# Tuning a minibinder against a LysM domain-containing protein

The starting design is a 70-residue minibinder that lays a helix and a strand against a LysM domain-containing protein from Flavobacteriales. All structures and effects on binding here are computed judgments, not measurements.

Target: MSLDTLMVEGPLRFDQIAAVTSLTEAEVAVLNPMYRLRILPGPGERFPVQWPVRGVAEFLAQEEAMRQHLPELTPDIKYEPEPVVYRVRSGDVLGSIAQKHGVRVSQLKAWNDLNTSVIRVGQKLIIHADPNKM

Starting design: SKSLKEEVEDYLKFLLKYYKGKKIPNDPVYFRDKGGRIVRFESKKKDYSEMSFEEYKKELEEFVKKYESQ

Predicted starting complex, target first:
């Protein structure tokens, strides 16, 4: 199946997206598993949405009318992806873990209540994979 | 409103955060320019499994430069 990606501004629920296309909410979710709550956050941010080619054209044809007839769901919906539980491996240091996951050491310390940079093999660290945009 | 450059930067940041730069989508991508016009990007390479994130990023950056120089 040929897919296309469109940058779409939130806030929008997947059922609202599906309602203006030939796709069901479940079909949108299968193609876009990164949005675990089945919402695009917003306002003011755009996010990639994958669809079959027909979905992009259908959404674009109806987007303005859809947004005019929907009340704002909640202007403060914030999508936060599920945090990663990372288990410390031999040779890990906070600096390398932070770099690998695209976060700062200070963020890692804050999320895990760490006073020092010392970590132990087998220790669980909570990492928020997308702290600023989603 | 966002420029095409800003929208492409947001997309690249999304790919880094969600896929760690390890998955390069092989789909065409539809961006919006500052005026809301839909602008289609498709990579010139046919086999995305051989393209690094840095190569994909470079291709997108060149796409933006070409478009915004018009």

On the binder's first helix, Glu7, Tyr11, Phe14 and Tyr18 face the target, with Phe14 nestled among target Met34, Tyr35, Phe47 and Pro48. Binder Pro28 and Tyr30 pair backbone to backbone with the target strand carrying Thr5 and Met7.

Each step alters the best design so far, called the parent. Residues belong to the binder unless marked as the target's.

## Step 1

Problem: Glu7 touches target Met7 and forms a salt bridge with target Arg46, while loop residue Asp27 hydrogen-bonds to target Gln50. What follows from changing glutamate 7 to asparagine and aspartate 27 to arginine?

Solution: The pair is predicted to be harmful. The binder shifts, Arg27 pairs with target Asp113, and Asn7 hydrogen-bonds to target Arg46. Losing the original salt bridge may contribute.

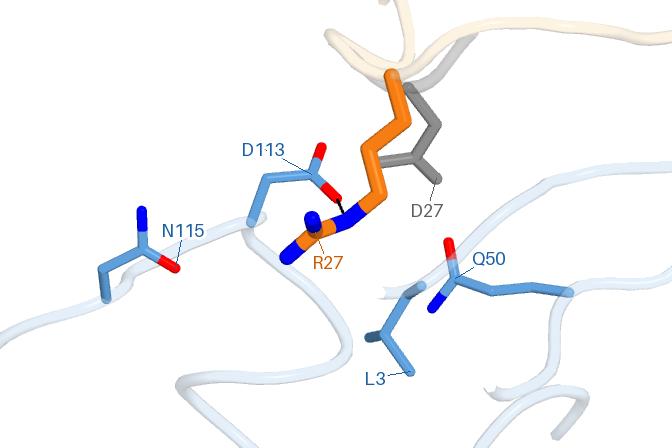
Aspartate 27 to arginine near target Leu3, Gln50 and Asp113, with the old side chain gray, the new orange and target residues blue. These views use one predicted model apiece and draw its polar contacts as dashes; the discussion ignores those that don't recur across predictions.

## Step 2

Problem: Tyr18 rests on target Met34 and hydrogen-bonds to its backbone. Does changing tyrosine 18 to phenylalanine matter?

Solution: It is predicted to be harmless, and the parent stays. The ring still meets target Met34, suggesting the hydroxyl is dispensable.

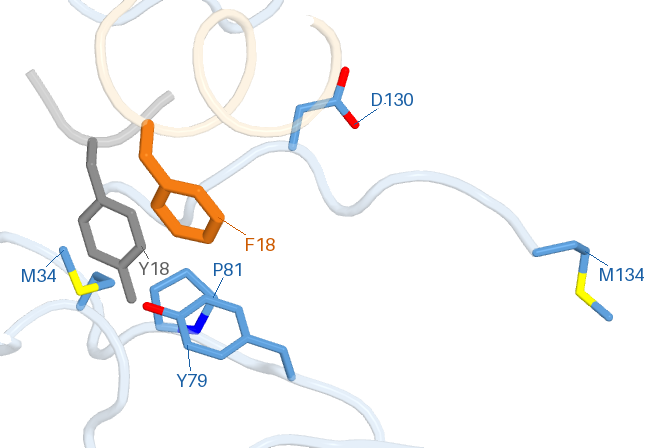
Tyrosine 18 to phenylalanine beside target Met34.

## Step 3

Problem: Lys17, on the first helix, has no lasting target contact. How does lysine 17 to proline fare?

Solution: It is expected to hurt. Proline adds no contact and, lacking a backbone amide hydrogen, probably disturbs the helix.

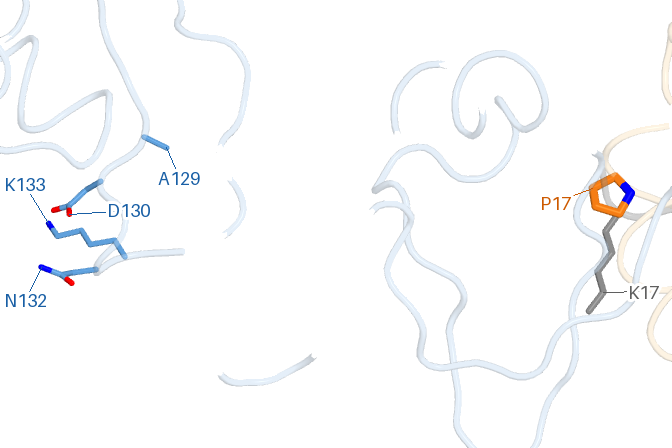
Lysine 17 to proline near target Ala129 and Asp130.

## Step 4

Problem: Glu7 pairs with target Arg46; Glu62, on the second helix, has no regular target partner. What about glutamate 7 to asparagine with glutamate 62 to lysine?

Solution: This is a far poorer predicted binder. A hydrogen bond again replaces the salt bridge, a plausible cost, though neither replacement is tested alone.

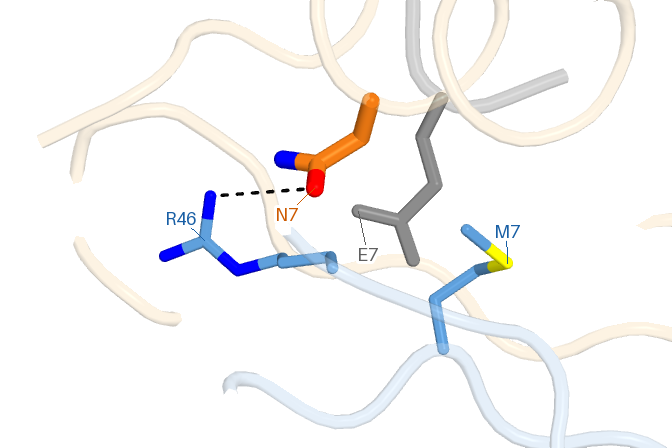
Glutamate 7 to asparagine beside target Met7 and Arg46.

## Step 5

Problem: Lys17 still has no stable hold on the target. What does lysine 17 to leucine do?

Solution: The replacement is predicted to be helpful and enters the parent. The binder repositions, with Leu17 against target His101 and Ala129. Leucine suits helices and likely buries additional nonpolar surface here.

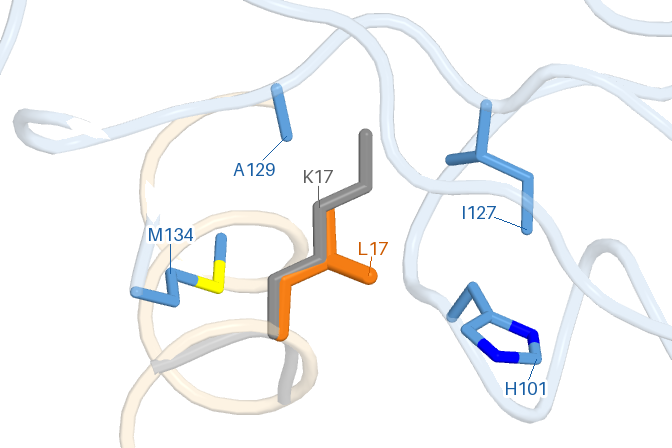
Lysine 17 to leucine near target His101 and Ala129.

## Step 6

Problem: Tyr11 lies against target Met7 and Pro48. What comes of changing tyrosine 11 to valine?

Solution: It is expected to hurt badly. The binder can no longer be placed reliably, perhaps because short, branched valine cannot fill the ring's space.

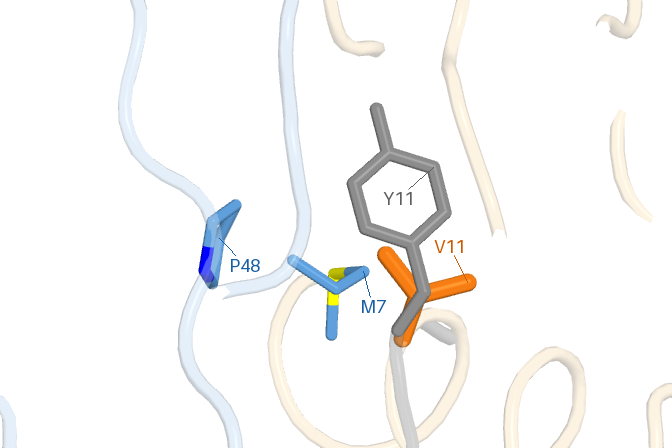
Tyrosine 11 to valine, overlaid on the parent's pose, with target Met7 and Pro48.

## Step 7

Problem: Asp27 bonds to target Gln50, and strand residue Tyr30 leans on target Asp4 and Leu6. How do aspartate 27 to proline and tyrosine 30 to serine fare?

Solution: Together they make a poorer predicted binder. Backbone pairing survives, but Pro27 lacks the hydrogen bond and Ser30 misses target Asp4. Either loss could matter.

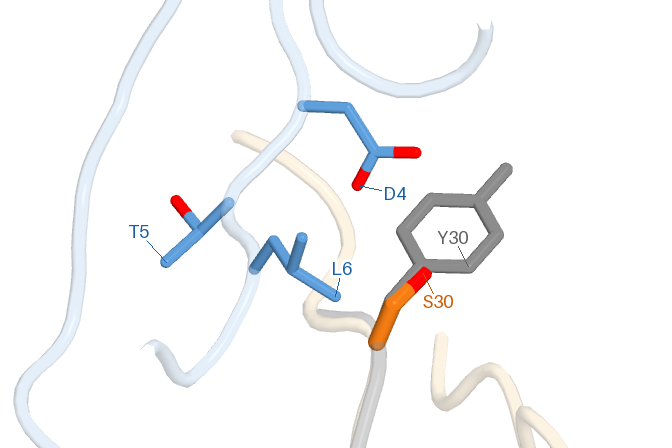
Tyrosine 30 to serine beside target Asp4, Thr5 and Leu6.

## Step 8

Problem: Glu6 sits on the first helix without consistently touching the target. What is the effect of glutamate 6 to tyrosine?

Solution: It is predicted to be very harmful. No dependable binding arrangement emerges, which the parent's contacts do not explain.

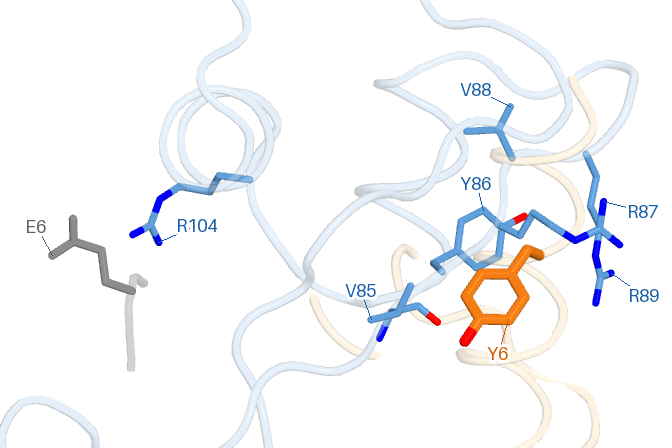
Glutamate 6 to tyrosine, overlaid on the parent's pose, with target Tyr86, Arg87 and Arg104.

## Step 9

Problem: Glu7 meets target Met7 and Arg46; Asp27 meets target Leu3, Asp4 and Gln50. What happens with glutamate 7 to aspartate and aspartate 27 to glutamine?

Solution: The result is a better predicted binder and becomes the parent. Asp7 keeps the salt bridge, Gln27 adds a hydrogen bond to target Thr5, and Lys2 and Asp10 bond to the backbone of target Gly44 and Arg46, respectively. The shorter acid may draw the helix closer, and neutral glutamine may ease repulsion from target Asp4, but their contributions cannot be separated.

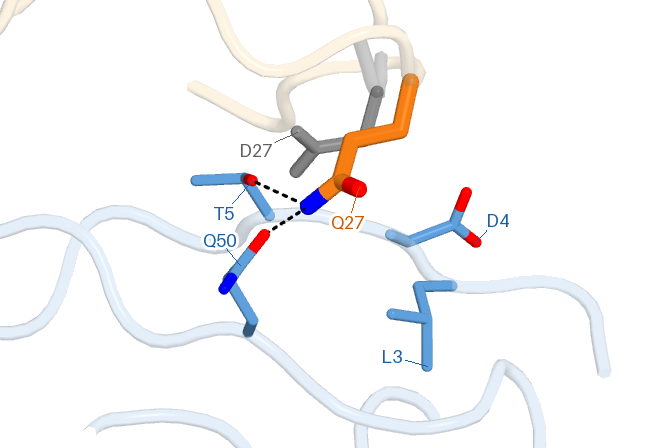
Aspartate 27 to glutamine with target Leu3, Asp4, Thr5 and Gln50.

## Step 10

Problem: Asp7 pairs with target Arg46, and strand residue Val29 touches target Thr5. What about aspartate 7 to glutamate with valine 29 to tyrosine?

Solution: The combination is expected to hurt greatly, and the binder's placement becomes uncertain. Since earlier parents accommodated Glu7, bulky Tyr29 is the likelier cause, though unproven.

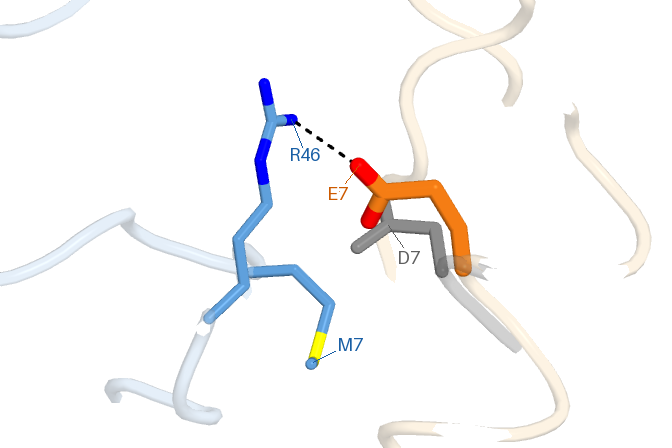
Aspartate 7 to glutamate with target Met7 and Arg46.

## Step 11

Problem: Asp7 contacts both target Met7 and Arg46. How does aspartate 7 to glutamine compare?

Solution: A much poorer predicted binder results. The binder moves, and Gln7 touches target Arg46 but loses the salt bridge and the contact with target Met7. With the asparagine variants, this suggests that negative charge matters here.

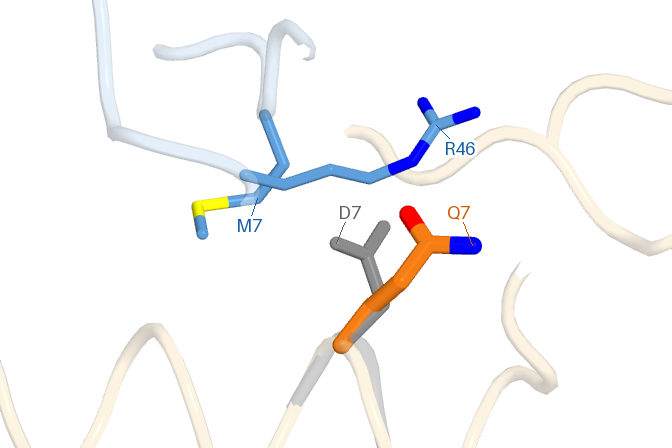
Aspartate 7 to glutamine near target Met7 and Arg46.

## Step 12

Problem: Loop residue Pro28 pairs with target Thr5, while strand residue Arg32 bridges to target Glu63 beside the like-charged target Arg46. What do proline 28 to histidine and arginine 32 to tryptophan bring?

Solution: They are predicted to be strongly harmful. In a shifted pose, His28 bonds to target Asp4 and Trp32 meets target Met7, Arg46 and Leu60. These contacts may not repay losing the salt bridge or proline's rigidity.

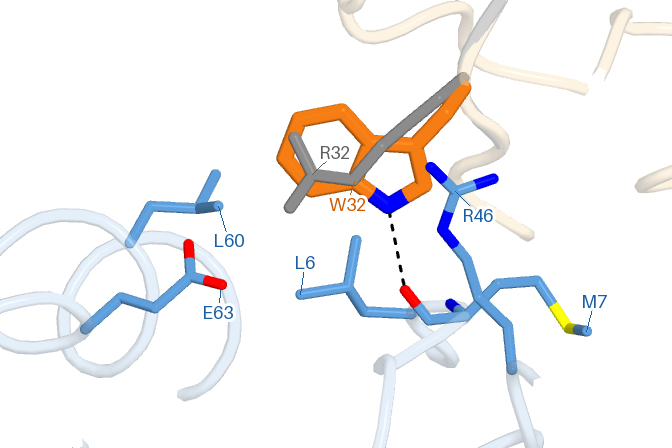
Arginine 32 to tryptophan among target Met7, Arg46, Leu60 and Glu63.

## Step 13

Problem: Tyr11 covers target Met7 and Pro48; farther along the helix, Leu16 now touches target Lys100 and His101. What follows from tyrosine 11 to lysine and leucine 16 to methionine?

Solution: The pair is expected to hurt severely. The binder shifts, Lys11 only grazes target Glu72, and Met16 finds no lasting partner. Losing the ring probably contributes, as in step 6.

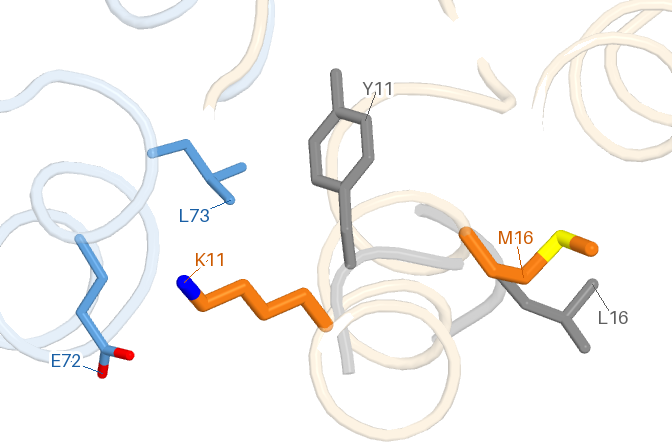
Tyrosine 11 to lysine and leucine 16 to methionine, with target Glu72 and Leu73.

## Step 14

Problem: Tyr18 now rests against target Pro131. What does tyrosine 18 to glutamate change?

Solution: Predicted binding is about the same, so the parent stays. Glu18 touches target Met34 and hydrogen-bonds to target Tyr79. As with phenylalanine, the position seems tolerant.

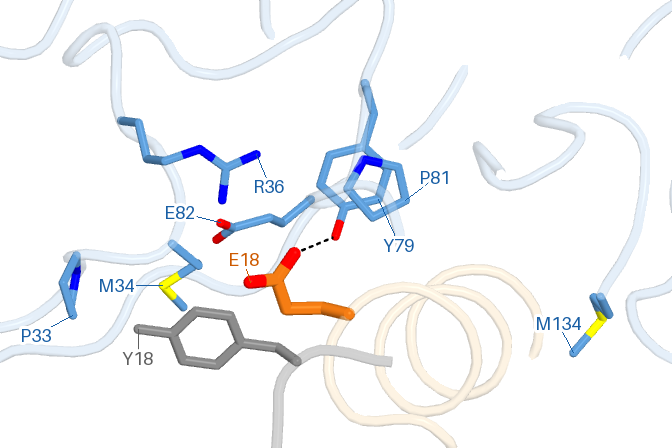
Tyrosine 18 to glutamate near target Met34 and Tyr79.

## Step 15

Problem: Glu9, on the first helix, lacks a persistent target contact. How does glutamate 9 to glutamine turn out?

Solution: It is predicted to be harmful. Gln9 merely brushes target Met134, and the contacts offer no clear reason.

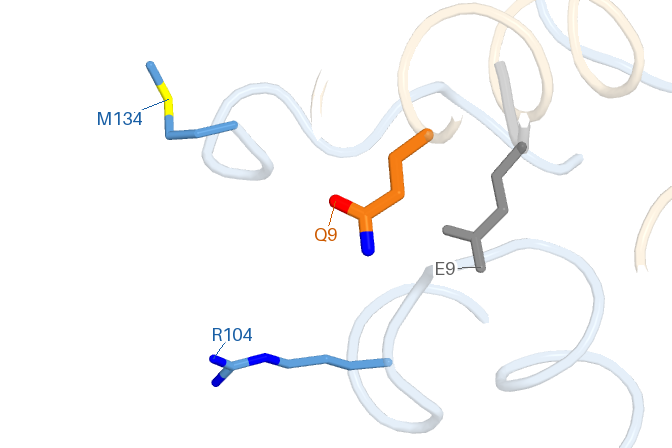
Glutamate 9 to glutamine near target Arg104 and Met134.

## Step 16

Problem: Leu17 meets target His101 and Ala129; Gln27 bonds to target Thr5 and Gln50. What comes of leucine 17 to lysine with glutamine 27 to proline?

Solution: This gives a far poorer predicted binder. Lys17 gives up leucine's packing and Pro27 loses the hydrogen bonds. Step 5 suggests that leucine's removal explains at least part.

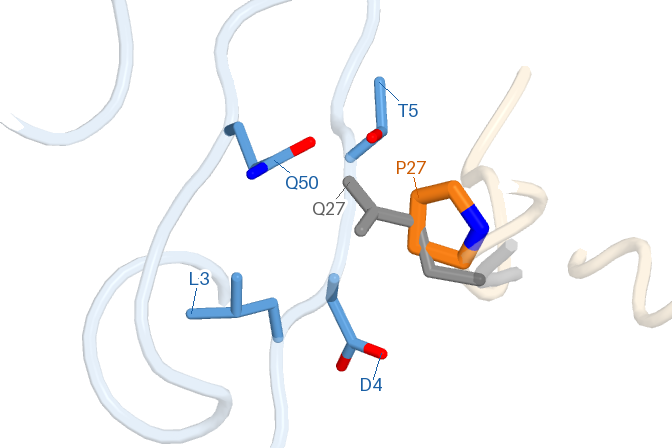
Glutamine 27 to proline with target Leu3, Asp4, Thr5 and Gln50.

## What this target wants

The best design comes from step 9 and is a far better predicted binder than the start. It carries glutamate 7 to aspartate, lysine 17 to leucine and aspartate 27 to glutamine.

Final design: SKSLKEDVEDYLKFLLLYYKGKKIPNQPVYFRDKGGRIVRFESKKKDYSEMSFEEYKKELEEFVKKYESQ

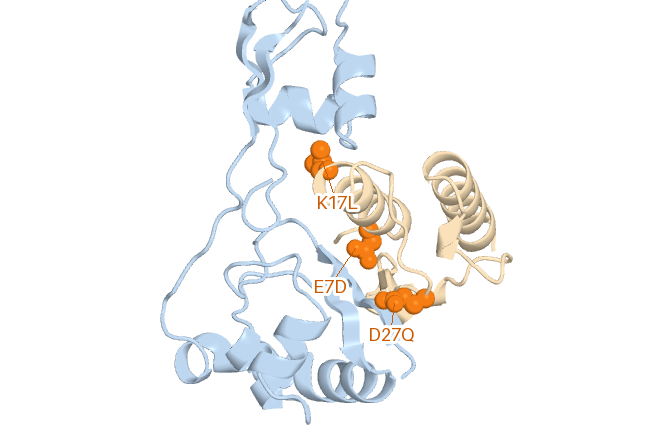
The final complex, with the target pale blue, the binder pale orange and the changed side chains as orange spheres.

Along the helix, the predictions favor an acid at position 7 for target Arg46, tyrosine at 11 over target Met7 and Pro48, and nonpolar leucine at 17 against target His101 and Ala129. Phe14 and Leu16 also pack into the interface, though neither is tested alone. Position 18 accepts varied chemistry.

In the loop and strand, they favor neutral, hydrogen-bonding glutamine at 27 and keeping Pro28, Val29, Tyr30 and Arg32, although this evidence comes from paired replacements.

They disfavor neutral amides at 7, losing the ring at 11 and proline at 17. They also favor retaining Glu6 and Glu9: a residue without target contacts is not necessarily free to change.